Target, a histidine phosphatase family protein from Bacillota: MSKLYVVRHAQVLIEPALPSPEWALSSEGVQSARELAKRESWQGVREIWHSPEPKAIGTARAIAEHAGLTMKQHEDLRELAFAAGYLTAEEFQARVGAYFQGGQDDPAFEPYVEAQARIVQAIQDIVAQADGKDVAIVSHGRILTVLYSYLLGRRLGPEEWRSIKLPDLSVIDTGTWRVERGFLCSVSH

Starting minibinder: LSEAEEKSIEELMEQLKGQFKDEQRALGIENDNESDEDFKASLREFAEKLVEEMKERGISFGQALV

Co-folded model of the target and the binder:
């Protein structure tokens, strides 16, 4: 059966003069993305689809250059939308935790049901277009946690989100939609 | 700085090491003989300035960790 290779983008360069969706990879991020590309064969993969954000483009480019893949963009691979003023790490983690637990709506976040619907549809579209071939994607930690909540049939939280490295890889069997290896593989229904 | 801001700075410092070294190199002020304690103090100052700019621009700490 075909495989879906799921990548979280590599480390970014923090530039407060820019909105965070515009931040690109740091030099360390580029190097680590190249190292991840070398650790995987990508055999059978022809296309790598990525988020429109520069950090995802840069990660996808490192992989595509190594493995000779065609790069394609899908808007709905973008990170979970969030807009609030400055929050400390503790404040942010608390609000992310509440978001994943399915409590009250937080107007700073993209609604959970809508976020899950868009990422699931993007994955289904990409896998359908691959037409039985293996395919790779590059996306973001919080939206991938929302995706994997759907795949695993339960809400995942900040512990699962924080367990995904920068960059990290997970491989899914698209015939069963089970995680075969990589991040979130040990998390069961 | 509040206790919560102190934690934010400490978490950023580890992420910022490479970026800080690159900036020092770009400015011509890299010091290979710097003690670990002196490097940590300089890195903290760099992180503190970054957090102040994030506050001014309304950028959440969690967005910096993406």
């Amino acid at each position: 059966m075909s495989k879906l290779y799921v990548v979280r983008h590599a480390q970014v360069l923090i530039e407060p003069a820019l909105p965070s969706p515009e931040w690109a990879l740091s030099s360390e991020g580029v190097q680590s993305a190249r190292e991840l590309a070398k650790r995987e064969s990508w055999q059978g993969v022809r296309e790598i689809w990525h988020s429109p954000e520069p950090k995802a483009i840069g990660t996808a480019r490192a992989i595509a250059e190594h493995a000779g893949l065609t790069m394609k963009q899908h808007e709905d691979l973008r990170e979970l939308a969030f807009a609030a003023g400055y929050l400390t790490a503790e404040e942010f983690q608390a609000r992310v935790g509440a978001y994943f637990q399915g409590g009250q709506d937080d107007p700073a976040f993209e609604p959970y049901v809508e976020a899950q619907a868009r990422i699931v549809q993007a994955i289904q579209d990409i896998v359908a277009q691959a037409d039985g071939k293996d395919v790779a994607i590059v996306s973001h930690g919080r939206i991938l946690t929302v995706l994997y909540s759907y795949l695993l049939g339960r809400r995942l939280g900040p512990e699962e989100w924080r367990s995904i490295k920068l960059p990290d890889l997970s491989v899914i069997d698209t015939g069963t939609w089970r995680v075969e290896r990589g991040f979130l593989c040990s998390v069961s229904h | 700085l509040s206790e919560a801001e102190e934690k934010s700075i400490e978490e950023l410092m580890e992420q910022l090491k490479g970026q800080f070294k690159d900036e020092q190199r770009a400015l011509g002020i890299e010091n290979d003989n710097e003690s670990d304690e002196d490097f940590k103090a300089s890195l903290r100052e760099f992180a503190e300035k970054l957090v102040e700019e994030m506050k001014e621009r309304g950028i959440s700490f969690g967005q910096a960790l993406v």

All structures and effects on binding here come from computation, not experiment.

Q: Do the binder edits Q15M and R57H improve complementarity with the target?

A: No, predicted binding is about unchanged, and the starting design stays. Position 15, in binder helix 1, hydrogen-bonds to target Q11 through its backbone, which methionine also does. In helix 2, H57 still rests against target P16 and A17 but loses arginine's hydrogen bond to the P16 backbone. Binder V66 also loses its bond to target H9.

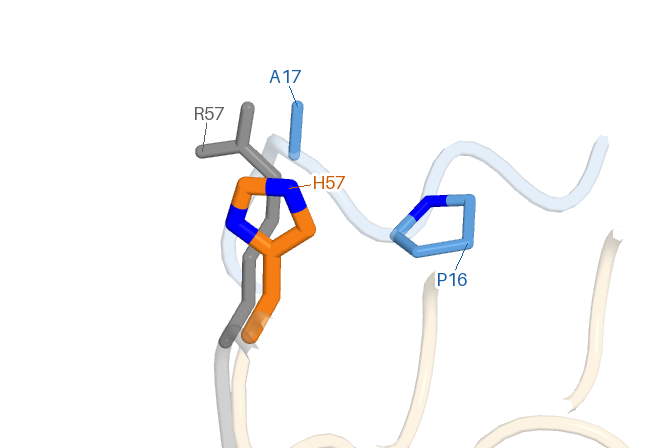
R57H beside target P16 and A17, with the old side chain gray, the new one orange and target residues blue. These views use one predicted model apiece and draw its polar contacts as dashes; the discussion ignores those that don't recur across predictions.

Q: I only have budget for variants that improve binding. Does Q19I with V66F qualify?

A: It doesn't; predicted binding falls sharply. Binder Q19 lay against target L13 and I14 and hydrogen-bonded to the I14 backbone. The binder's terminal V66 touched target K55 and made backbone hydrogen bonds to R8 and H9. The variant cannot be placed reliably, so neither edit can be singled out.

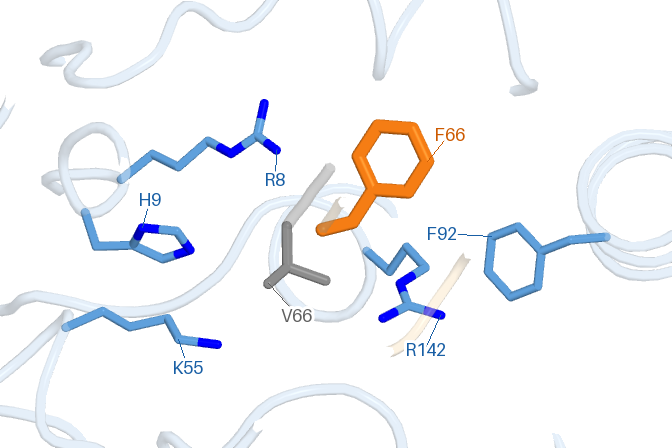
V66F with target R8, H9 and K55.

Q: Give a verdict on Q19I with I59S: tighter, looser or the same?

A: Much looser in the prediction, with no dependable bound structure. Isoleucine lacks glutamine's hydrogen-bonding amide, while serine removes most of the nonpolar surface that binder loop residue I59 laid against target P16 and W23. Either loss could matter.

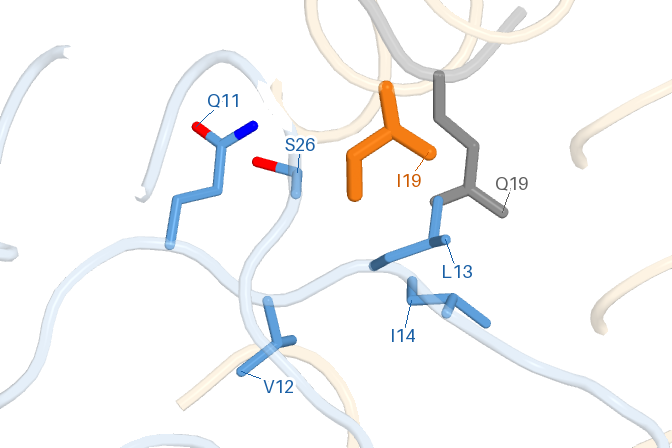
Q19I with target L13 and I14.

Q: Does S60A improve the fit to the target?

A: No, modelled binding is about the same, and the edit is set aside. This binder loop residue contacts target L87 as either serine or alanine, suggesting that the hydroxyl is dispensable here.

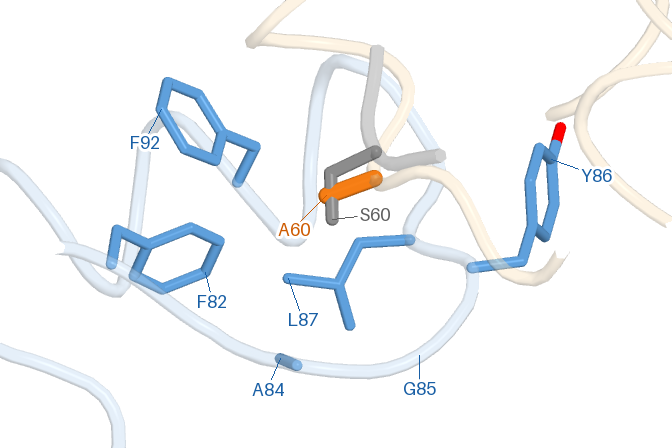
S60A with target G85, L87 and F92.

Q: Does Q19L qualify for a budget reserved for improvements?

A: It doesn't; predicted binding drops steeply, and the binder's placement becomes uncertain. Leucine is close to glutamine in size, but its side chain cannot hydrogen-bond to the backbone of target I14. Since this edit stands alone, that polar contact looks important, and its loss could also explain both Q19I designs.

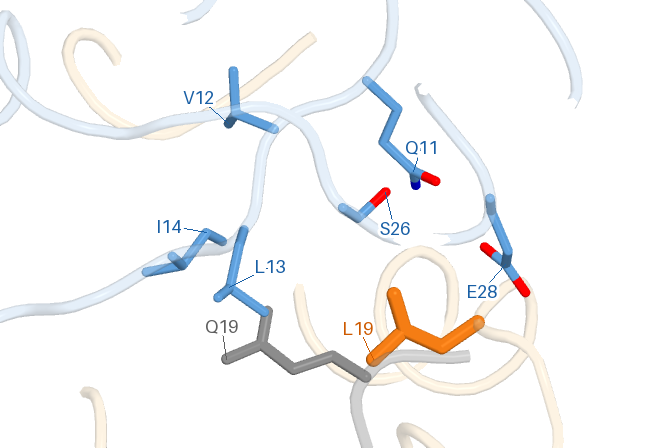
Q19L laid onto the earlier design's pose, near target L13 and I14.

Q: Is binding tighter, looser or the same with E5W and G58L?

A: Far looser, as computed. Binder E5 only grazed target T88, and binder G58 only grazed target A84, G85 and Y86. The larger side chains may crowd this edge, or the binder loop may need glycine's flexibility, but there is no trustworthy complex to decide between them.

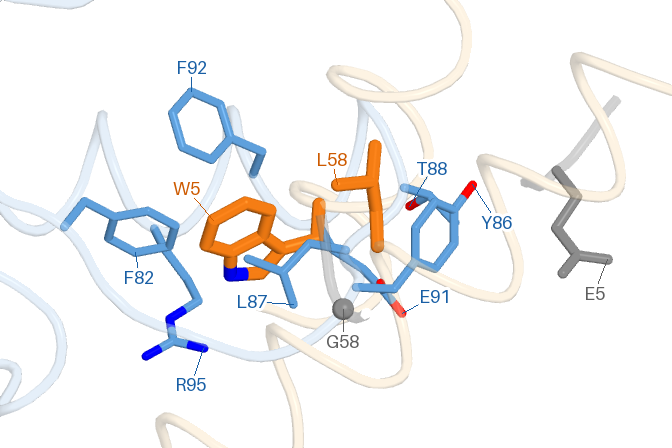
G58L and E5W laid onto the earlier design's pose, near target Y86 and T88.

Q: Does V66A improve complementarity at the interface?

A: No, predicted binding barely moves, so the start remains the best design so far. Alanine keeps the backbone hydrogen bonds to target R8 and H9 but gives up contact with K55, while binder S60 and Q63 gain contact with target F82. The valine side chain appears replaceable.

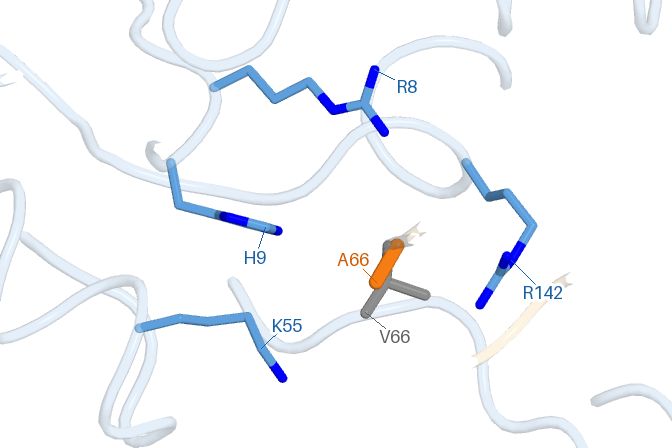
V66A with target R8, H9, K55 and R142.

Q: I can only pay for stronger binders. Does S8R with V66T qualify?

A: It doesn't; expected binding is far weaker, and no reliable pose emerges. Binder S8 had hydrogen-bonded to the backbone of target A89, a short link that long arginine may be unable to reproduce. Threonine resembles valine in shape, but its share of the loss is unknown.

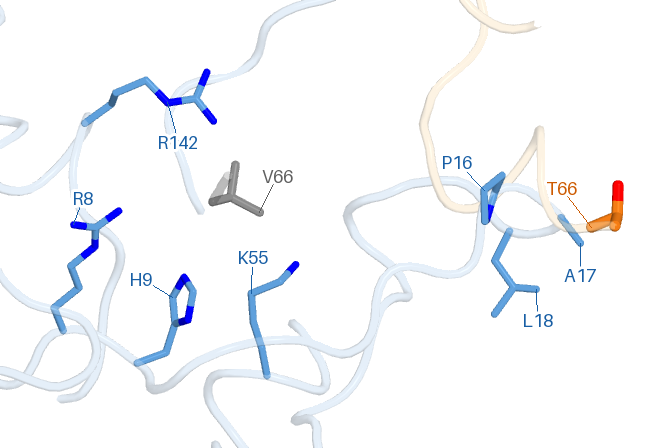
V66T laid onto the earlier design's pose, near target R8, H9 and K55.

Q: What is the verdict on A64S with V66D: tighter, looser or the same?

A: Tighter in the prediction, making this the best design so far. In binder helix 3, S64 sits against target I14 and W23 as alanine did. D66 keeps the backbone bond to target H9, loses the R8 and K55 contacts, and forms a salt bridge with target R142. That charge pairing plausibly outweighs repulsion from nearby target E79, although neither edit is tested alone.

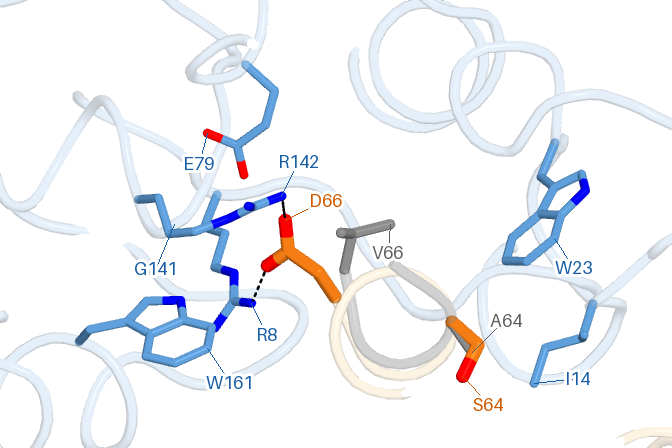
V66D and A64S with target I14, W23, E79 and R142.

Q: Does F61V make the interface more complementary?

A: Yes, predicted binding improves, and the edit is carried forward. At the start of binder helix 3, valine preserves the backbone-to-backbone hydrogen bond with target L87 and the contact with A89, and adds packing against Y86. The smaller, branched side chain may fit this target loop more comfortably. Binder D66 also shifts its backbone bond from target H9 to R8.

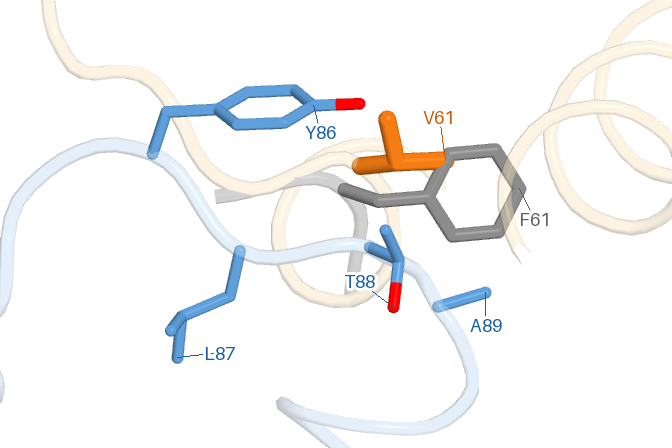
F61V with target Y86, L87, T88 and A89.

Q: If only improvements are funded, does E5L with R57K qualify?

A: It doesn't; computed binding goes down. Binder position 5 stays at the fringe of the interface. K57 scarcely reaches target P16 and A17, losing arginine's packing and its hydrogen bond to the P16 backbone, and binder V51 parts from target Y86. H57 earlier lost the same bond without evident cost, so reduced packing is the likelier explanation.

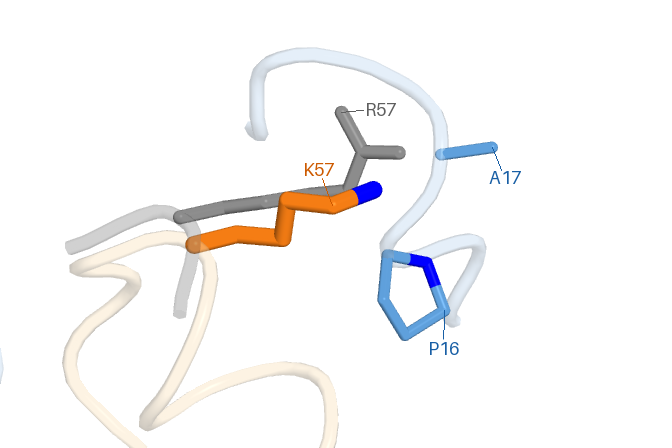
R57K with target P16 and A17.

Q: Give a verdict on S8T with S60Y: tighter, looser or the same?

A: Much looser by prediction, without a credible bound arrangement. Both binder serines hydrogen-bonded to the target backbone, S8 at A89 and S60 at G85 and L87. Such close approaches may leave little room for an extra methyl group or an aromatic ring, though the two effects cannot be separated.

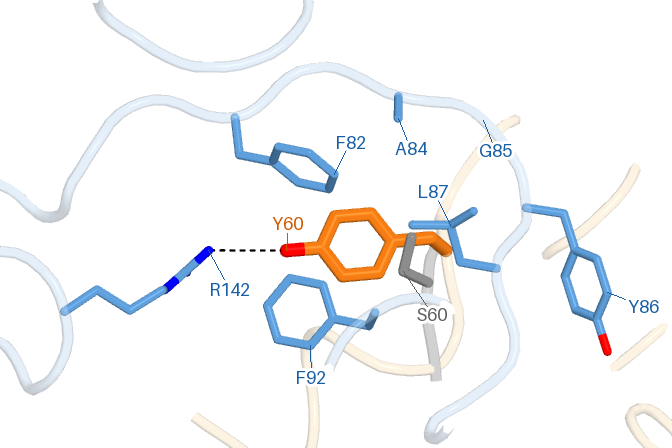
S60Y with target G85, L87 and F92.

Q: Do L16S and S60A improve complementarity with the target?

A: Yes, predicted binding improves greatly, and both edits join the best design so far. Binder S16 largely gives up leucine's contact with target I14. A60 makes a backbone-to-backbone bond with target G85 and nestles against F92 as well as L87, nonpolar surroundings that suit a methyl group. In helix 1, K7 gains a salt bridge to target E90 and E11 meets target A89, while binder V51, R57 and S64 lose contacts.

S60A alone was neutral in the starting design, so the gain may depend on L16S letting helix 1 settle differently, or on the edits adopted since.

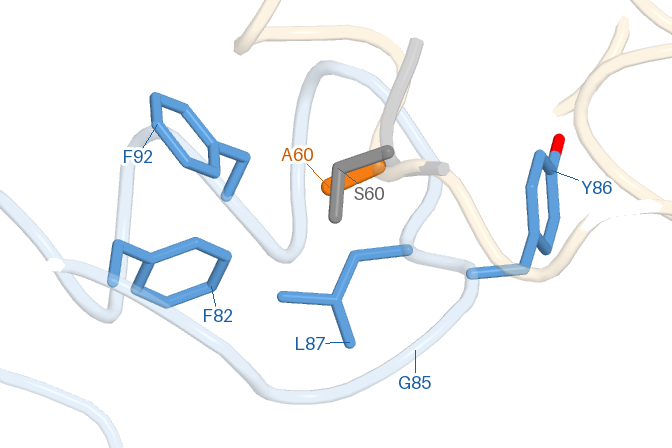
S60A with target F82, G85, L87 and F92.

Q: My budget covers only gains in binding. Does G62W with D66S qualify?

A: It doesn't; modelled binding falls a long way. Binder G62 hardly touched target F92, whereas tryptophan contacts T88, A89 and F92 and hydrogen-bonds to the L87 backbone. S66 reaches target R8 and W161 but forfeits the R142 salt bridge and the bonds to H9 and H140. Binder D22 and R25 also lose their links to target S27 and E28. These polar losses may outweigh the added packing.

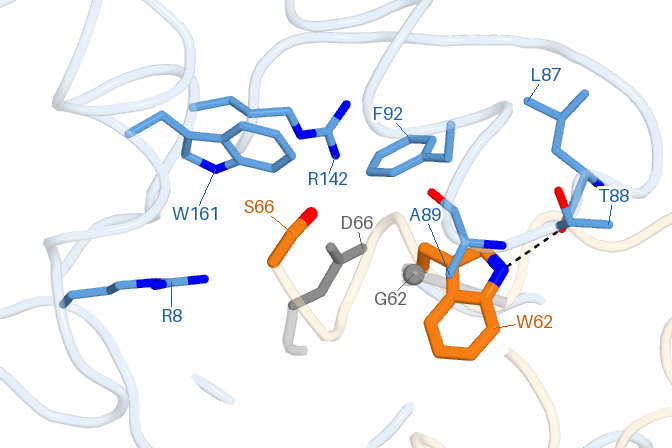
D66S and G62W near target R8, F92, R142 and W161, with the old binder laid onto the new pose.

Q: Does G62E make binding tighter, looser or the same?

A: Far looser, as predicted. Glutamate contacts target A89, F92, Q93 and W161 and hydrogen-bonds to Q93. However, binder E11 leaves target A89, binder R25 loses its salt bridge to target E28, and binder D22 changes its bond to target S27. Together with G62W, this suggests that a large side chain at 62 gains local contacts by displacing the binder elsewhere.

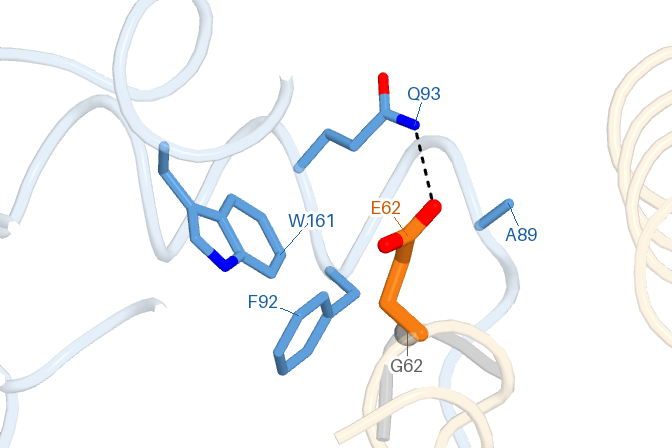
G62E with target A89, F92, Q93 and W161.

Q: Does Q15S improve the fit at the interface?

A: No, computed binding is essentially unchanged, and binder Q15 stays. Serine only brushes target Q11 and I14, losing the backbone bond to Q11. Binder D66 also loses its packing against target E79 and its bond to H140. The contacts do not explain why this costs so little.

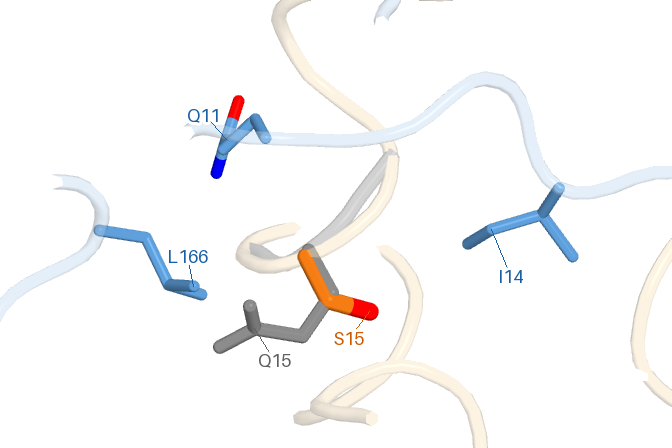
Q15S with target Q11, I14 and L166.

Q: With money only for improved binders, does A4L with E11F qualify?

A: It qualifies; predicted binding goes up, and both helix 1 edits are kept. Leucine extends alanine's contact with target T88 to include E90. F11 still lies against target A89, though glutamate's salt bridge to target R162 is gone. More nonpolar surface over this patch may account for the gain, but neither edit is isolated.

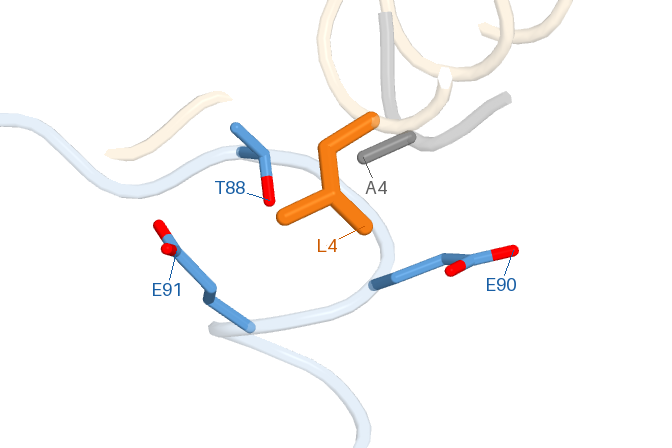
A4L with target T88, E90 and E91.

The best design overall carries A4L, E11F, L16S, S60A, F61V, A64S and V66D, and is predicted to bind far better than the start, with a confidently modelled interface.

Its sequence: LSELEEKSIEFLMEQSKGQFKDEQRALGIENDNESDEDFKASLREFAEKLVEEMKERGIAVGQSLD

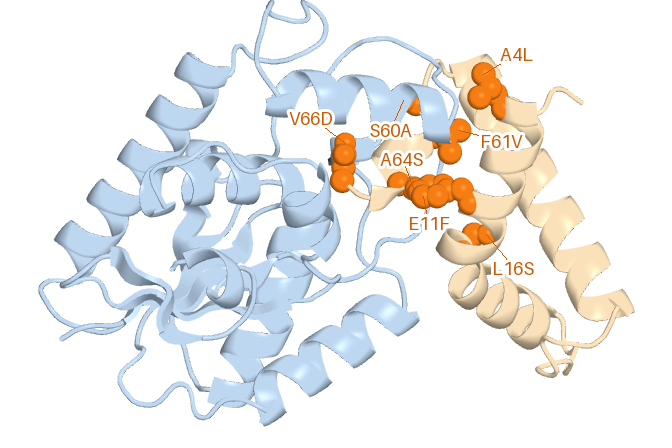
The final complex, with the target pale blue, the binder pale orange and side chains that differ from the start as orange spheres.

The predictions favor a binder that hydrogen-bonds to this target's exposed backbone and packs closely around those bonds. Glutamine at binder position 19, bonded to target I14, is the clearest preference, with binder L50, M54 and I59 covering target P16 nearby. Along target G85 to F92, the favored binder residues are compact at 8, 60 and 61 (serine, alanine and valine) and larger and nonpolar at 4 and 11, with K7 pairing with target E90. Aspartate at 66 suits target R142. Serines at 16 and 64 belong to favored combinations, though, like L4, F11 and D66, they are never tested singly.

The predictions argue against an aliphatic residue at 19 or a large side chain at 62. Less certainly, because the edits come in pairs, they also disfavor added bulk at 8, 58 and 60 and reduced packing at 57 and 59.